# Designing a nanobody against a PqqD family protein

Target, a PqqD family protein from Bacteriovoracales: MKIDLNKDVVYFMDEETLVITDLNADAKAYRVSGSLAKFSYELFQGNSTFTKLSKKFKEDEVKQLKSFLKDLESLSILRLSESAD

Starting nanobody, numbered sequentially along the chain: QVQLVESGGGLVQAGGSLRLSCAASGFSISRAQSYWYRQAPGKEREWVAAIIRGGNETRYADSVKGRFTISRDNAKNTVYLQMNSLKPEDTAVYYCNVLTLDPRRDVDNYWGQGTQVTVSA

This is the structural model for those sequences.
Amino acid sequence: MKIDLNKDVVYFMDEETLVITDLNADAKAYRVSGSLAKFSYELFQGNSTFTKLSKKFKEDEVKQLKSFLKDLESLSILRLSESAD
Amino acid sequence: QVQLVESGGGLVQAGGSLRLSCAASGFSISRAQSYWYRQAPGKEREWVAAIIRGGNETRYADSVKGRFTISRDNAKNTVYLQMNSLKPEDTAVYYCNVLTLDPRRDVDNYWGQGTQVTVSA
């Protein structure tokens, strides 16, 4: 699974909360907390792959992340590709 | 309460410059994320410039890169948009938008009323 964050989306950590802002949607902001925030932030930074990051988290957290990423794709925050690498 | 007051709009000839101001009250811009948007007649509103991460990062739409500069003055609690080399296609109402992270508020983003910029050929 490969993730491409939309270039007009900005993100940052505010304490323990990930804030994601869609510049093309009137700066609409989304707040994410908990393991989803940590996992998403590391993934968006581009310092690791989905496969490597998933090893650091519980199985149920990885399932939640996949569902969350599909939700973000439906909002045009990012694009998902099924490339194995 | 949070208020944003825009100023500096007007009529200018192509090639000219304007500086827009967005004076904020009711919160500090030093830790907020600030944006400029614009809406031309018959078009959807579009983002123009962003100053984020407490002022450490700026972003620009491709159509304005190299011509527009977003900045801020924390002492005056004001966000600016310096617009140089203006073109008729820059004609729009320009809006200031600020994302506050105050958990006591119902709305994360605040908008000004807009200021008209008209660039004549």

All structures and effects described here come from computation, and none was measured in an experiment.

1. The first variant was R59M/N97F/T100S/D108E. The nanobody's R59, in CDR2, lay against the target's V10, while in CDR3 N97 grazed target D26 and A27, and T100 and D108 had no stable partner. It came out far behind the starting sequence in the prediction. No reliable binding arrangement emerged, so the loss could not be traced to any one substitution.

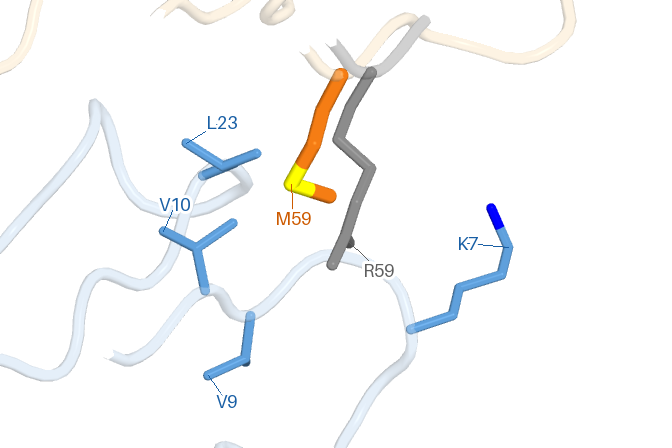
R59M near target K7, V9, V10 and L23, with the old side chain in gray, the new one in orange and target residues in blue. In every panel, a dashed line is a polar contact in that particular model; the text counts only contacts that most of the models share.

2. Y35D/R59Y/T100M/L101E altered all three CDRs. Y35 had rested on target L23 and A27, R59 on V10 and L101 on F12, while T100 made no lasting contact. The prediction put this variant far behind, again without a dependable pose. Placing two carboxylates against nonpolar surface was a plausible cost, though neither was tested alone.

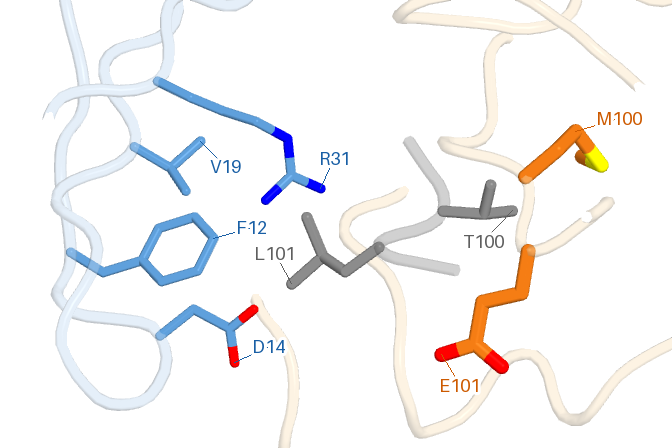
L101E and T100M, overlaid on the earlier design's pose, near target F12, D14, V19 and R31.

3. Q33D changed a CDR1 glutamine that leaned on the target's F12. It came out behind in the prediction. The aspartate still touched F12, so the contacts offered no clear explanation.

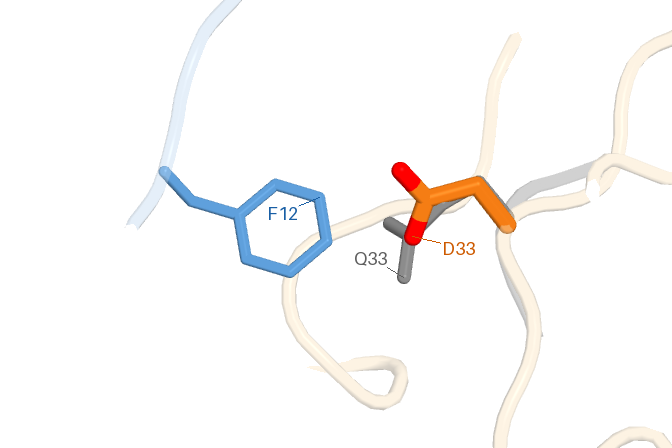
Q33D beside target F12.

4. L101N swapped the CDR3 leucine on target F12 for a polar residue of similar size. This variant came out ahead in the prediction and became the parent sequence. N101 only brushed target F12 and D14, but the nanobody's Y35 gained contact with target T21. The benefit may have come from a small resettling of the interface more than from the asparagine's own contacts.

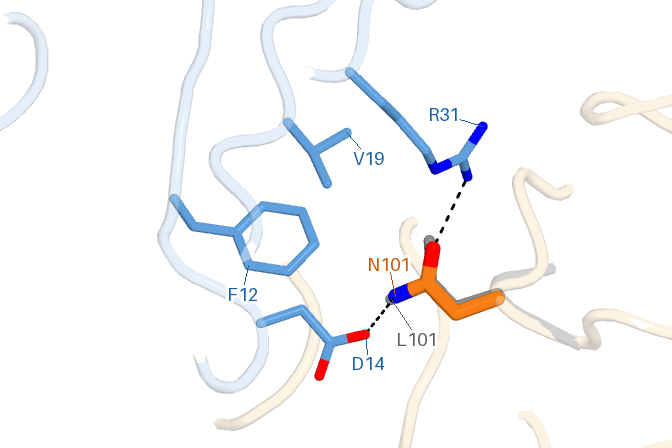
L101N with target F12, D14, V19 and R31.

5. R53Y/L99V replaced a CDR2 arginine lying on target F12 and shortened a CDR3 leucine lying on target A29. The pair came out ahead in the prediction, and both were carried forward. Y53 kept F12, reached target D14 and hydrogen-bonded to it, while V99 stayed on A29. Elsewhere, Y35 added contact with target V10 and a hydrogen bond to T21, and the nanobody's R31 met target E15, although D108 lost a salt bridge to the target's own R31. Tyrosine plausibly suited a spot where an aromatic ring and an acid sit side by side, but its share of the gain was not isolated.

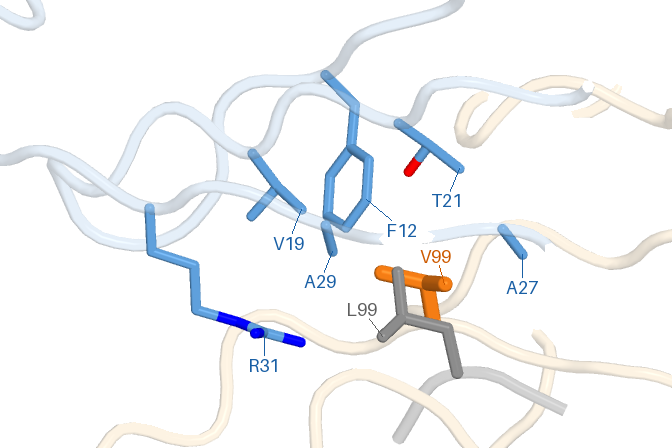
L99V among target F12, V19, T21, A27, A29 and R31.

6. R105S/D108N removed two charges from CDR3. R105 had no steady partner, whereas D108 formed a salt bridge with target K28 and a backbone hydrogen bond to target R31. In the prediction, the variant finished far behind the parent sequence. N108 kept the backbone bond but lost the salt bridge, and S105 found no partner. The Y35 and Y53 hydrogen bonds and the contact with target E15 also disappeared, outlasting a new touch between N101 and target V19 in importance, it seems. The loss of bonds in other loops suggested that the change had disturbed the wider fit.

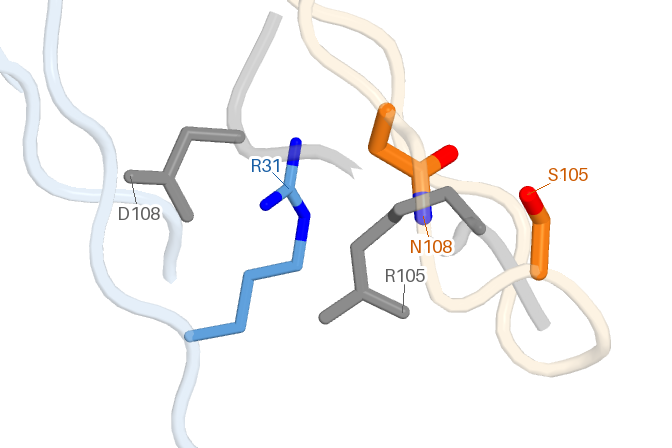
D108N and R105S near target R31, with the old binder overlaid on the new pose.

7. Q33D/N101L/D106E/D108L combined one CDR1 substitution with three in CDR3. Q33 sat on target F12, and N101 by now hydrogen-bonded to target D14 and touched T17. D106 had no regular contact, and D108 held target K28 and R31. The combination came out ahead in the prediction and became the parent sequence. D33 stayed on F12, L101 lay against target D14, T17 and V19, and E106 formed a salt bridge with target R31. L108 made no steady contact, and T100 and N109 each lost a hydrogen bond, but the unchanged R105 now formed a salt bridge with target D14 and hydrogen bonds to its backbone and to T17. A rearranged CDR3 probably explained the gain. Q33D alone had fallen behind, and leucine at 101 had earlier trailed asparagine, so their value appeared to depend on their surroundings.

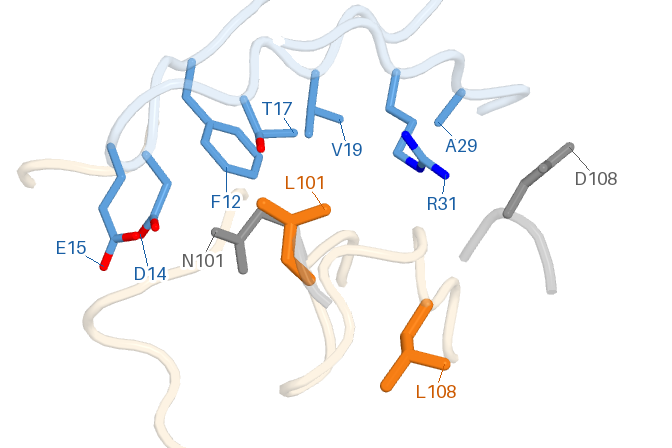
N101L and D108L with target F12, D14, E15, T17, V19, A29 and R31.

8. R59Y replaced the arginine that lay on target V10 and now also hydrogen-bonded to the backbone of target K7. It came out far behind in the prediction. The nanobody took a different pose, with Y59 against target V10, T21, L23 and A27. Despite that extra packing, the ring seemed a poor replacement for a long, flexible side chain able to reach the K7 backbone.

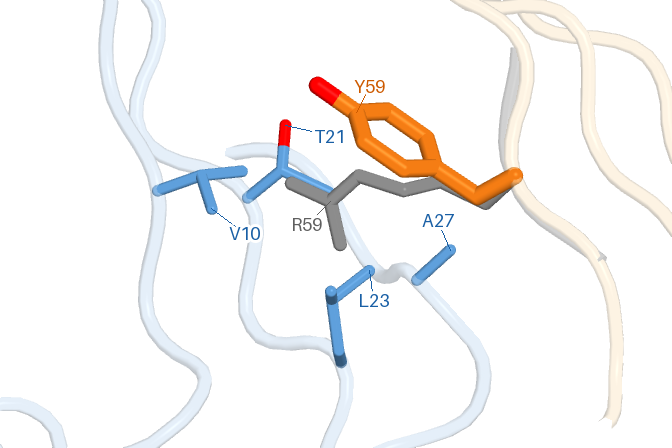
R59Y with target V10, T21, L23 and A27, the old binder overlaid on the new pose.

9. R31M/D33W made CDR1 more hydrophobic. The nanobody's R31 had formed salt bridges with target D14 and E15, and D33 had touched F12. The prediction left this variant far behind the parent sequence. M31 had no stable contact, while W33 spread over target V10, Y11 and F12. Hydrogen bonds from Y35, W47 and Y53 to target T21, N24 and D14, respectively, were lost. The missing charge, the added bulk or both could have been responsible.

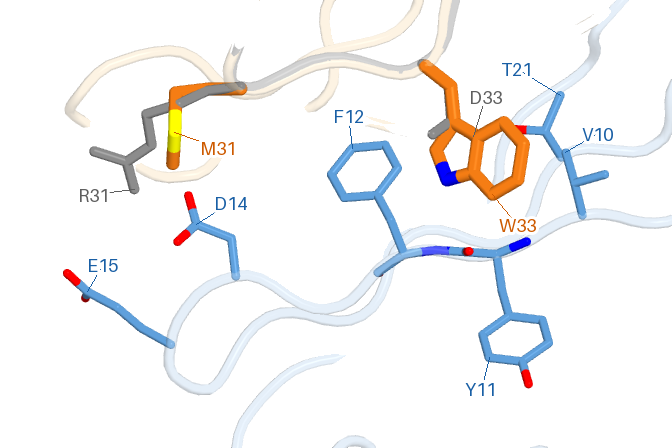
D33W and R31M near target V10, Y11, F12, D14, E15 and T21.

10. In R31L/V99F/L101S/R105S, both nanobody arginines paired with target D14 were replaced. V99 had only skimmed target F12, V19, T21, A27 and A29, and L101 had rested on D14, T17 and V19. This variant came out far behind in the prediction, with no trustworthy pose. Losing both positive partners of the acidic patch was a likely cause, though crowding by F99 or lost packing at 101 may have contributed.

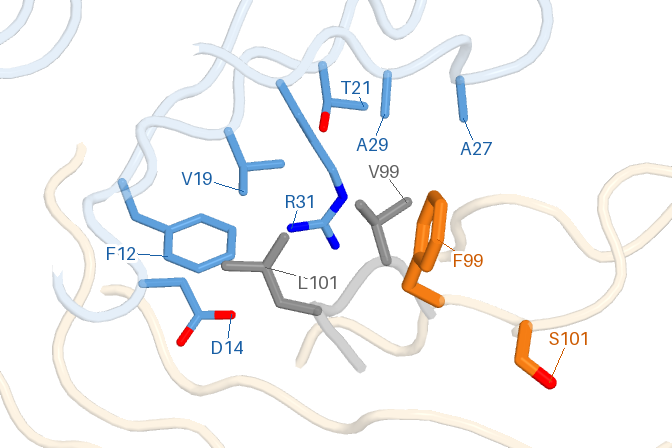
V99F and L101S among target F12, D14, V19, T21, A27, A29 and R31.

11. D33G/T100S trimmed two residues next to target F12, which D33 touched and T100 merely grazed. The variant came out about level in the prediction, and the parent sequence was kept. Both new residues only brushed F12. I52 gained contact with that ring and W111 with target A27, while Y35 lost A27 and both Y35 and Y53 lost their hydrogen bonds. Neither original side chain appeared essential, perhaps because new packing offset the losses.

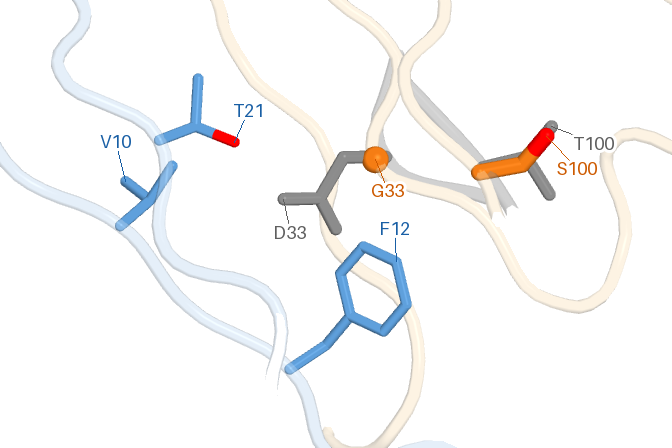
D33G and T100S near target V10, F12 and T21.

12. D33E/Y35G/Y53M/R59Y reworked CDR1 and CDR2. D33 touched target F12, and Y35 covered V10, T21, L23 and A27 while hydrogen-bonding to T21. Y53 and R59 supplied hydrogen bonds to target D14 and the K7 backbone. The result came out far behind in the prediction. E33 took over bonding to T21, but G35 made no lasting contact, and M53 and Y59 kept their packing without the hydrogen bonds. Removing the broad Y35 ring probably hurt, although R59Y had already caused a large drop by itself.

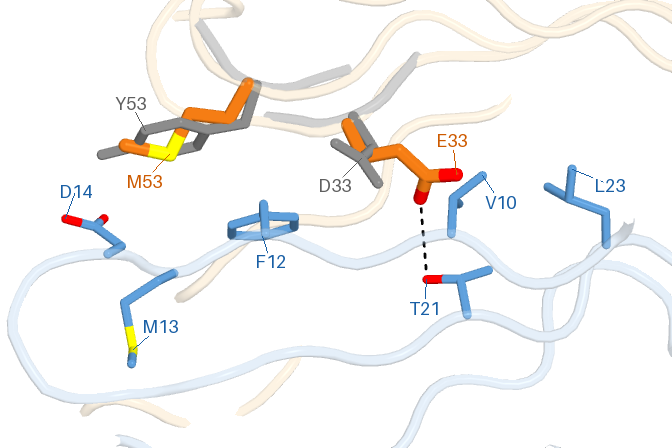
D33E and Y53M with target V10, F12, M13, D14, T21 and L23.

13. R105Q neutralized the CDR3 arginine that engaged target D14 and T17 and made a backbone hydrogen bond to target R31. This single substitution came out far behind in the prediction. Q105 held none of those contacts, and the pose shifted. Glutamine can donate hydrogen bonds, so arginine's charge and reach were probably what mattered here.

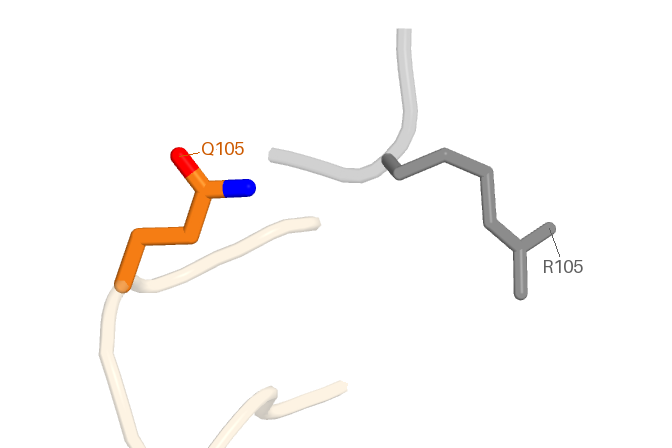
R105Q, with the old binder overlaid on the new pose and no target residue near enough to be drawn.

14. R31S/N109Y changed the nanobody arginine paired with target D14 and E15, and the CDR3 asparagine bonded to the backbone of target A27. The prediction placed it far behind and gave no reliable pose. Polar contacts were at stake in two separate places, and either loss could have mattered.

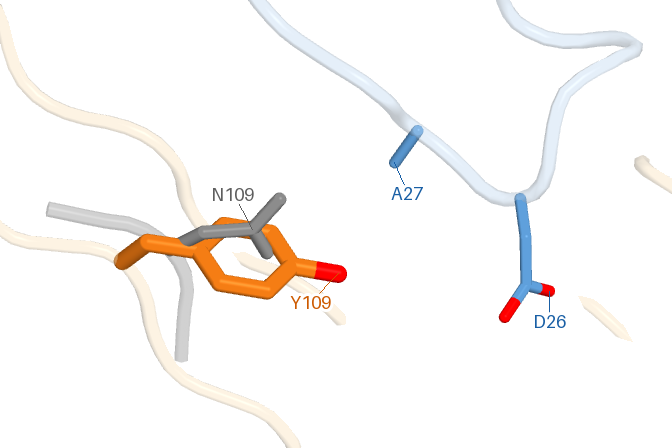
N109Y near target D26 and A27, overlaid on the earlier design's pose.

15. R31K/V107W kept a positive charge opposite target D14 and E15 and enlarged a CDR3 valine that nestled against target V19 and R31. It came out far behind in the prediction, without a convincing pose. Tryptophan may have been too large for the valine's space, so the variant did not settle whether lysine could stand in for arginine.

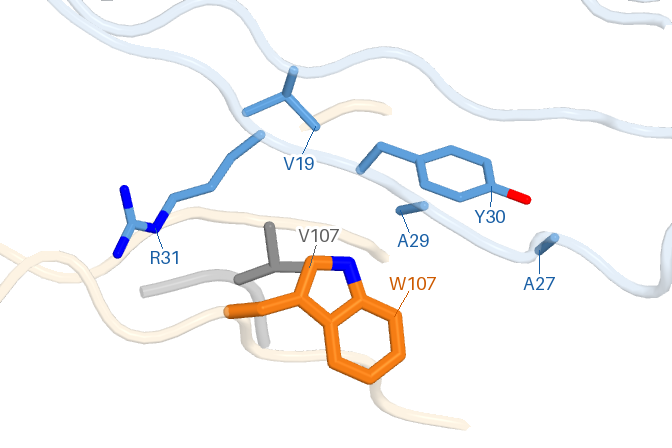
V107W near target V19, A27, A29, Y30 and R31, overlaid on the earlier design's pose.

16. R31H/Y53R altered two nanobody residues facing target D14, the arginine that also paired with E15 and the tyrosine that also lay on F12. The variant came out behind in the prediction. H31 had no steady partner, but R53 kept F12 and formed a salt bridge with D14. L101 gained contact with F12, and Y35 lost its bond to target T21. The new salt bridge may have partly compensated, since the drop was smaller than in the other variants that replaced the nanobody's R31.

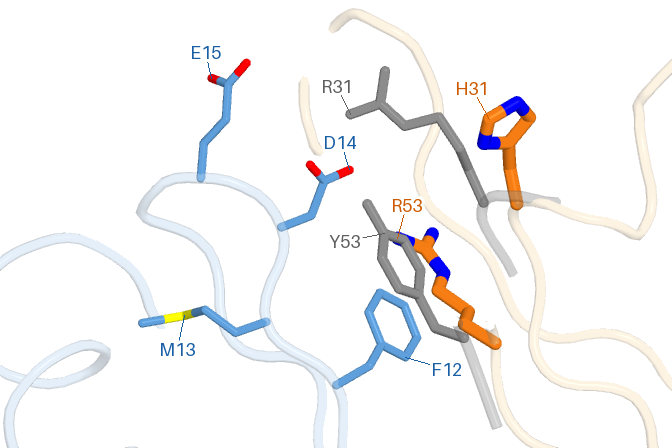
Y53R and R31H with target F12, M13, D14 and E15.

17. R59W put a large aromatic in place of the arginine on target V10 and the K7 backbone. In the prediction it came out far behind the parent sequence. As with tyrosine alone, the pose changed, and W59 lay on target V10, L23 and A27. Added nonpolar contact again seemed unable to make up for the arginine.

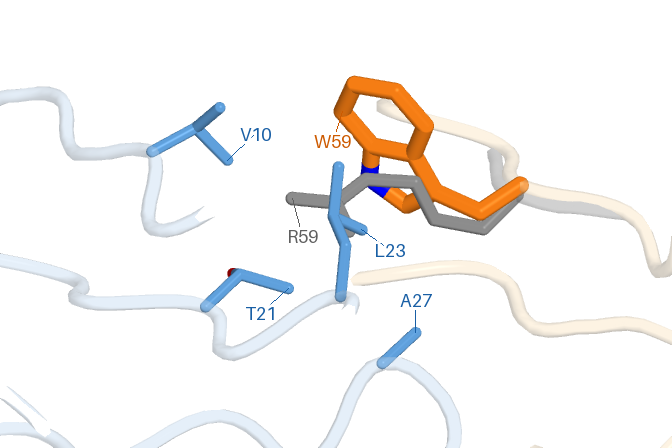
R59W with target V10, T21, L23 and A27, the old binder overlaid on the new pose.

The best design overall was variant 7, which came out far ahead of the start in the prediction and had a confidently modelled interface. It carried Q33D/R53Y/L99V/D106E/D108L, with position 101 back at its original leucine.

Final sequence: QVQLVESGGGLVQAGGSLRLSCAASGFSISRADSYWYRQAPGKEREWVAAIIYGGNETRYADSVKGRFTISRDNAKNTVYLQMNSLKPEDTAVYYCNVVTLDPRREVLNYWGQGTQVTVSA

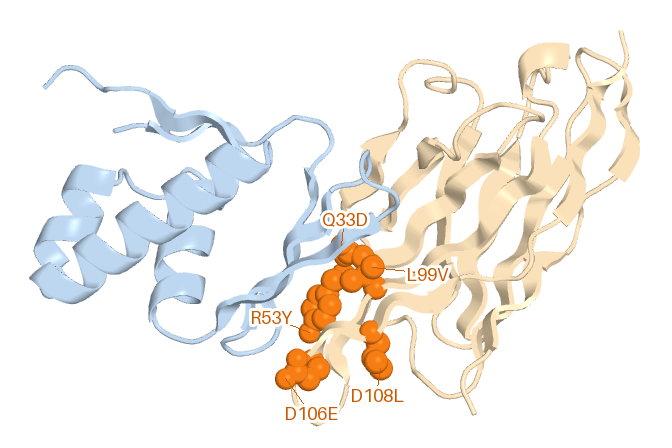
The whole final complex, with the target in pale blue, the binder in pale orange and side chains that differ from the start as orange spheres.

For this target, the predictions favor positive charge facing its acidic D14 and E15, supplied by nanobody R105 and R31. The evidence is firmest for R105, which was tested alone, whereas the nanobody's R31 was only replaced alongside other residues. They also favor arginine at 59, reaching over target V10 to the K7 backbone.

On the target's strands, the favored design uses tyrosines that both pack and hydrogen-bond, with Y35 over V10, T21, L23 and A27, and Y53 over F12 and D14. Modest aliphatic side chains, I52, L101 and V107, cover target V10, T17 and V19, and the acidic E106 pairs with target R31. Framework residues Y37, R45, W47 and W111, together with N109 in CDR3, hold the target's L23 to A27 stretch, though the framework residues were never varied. Positions 33 and 100 appear to tolerate small side chains.

The predictions argue against aromatics at 59 and against removing the charge at 105. More tentatively, because these came in combinations, they disfavor replacing the nanobody's R31 or Y35 and adding large rings at 33, 99, 107 or 109.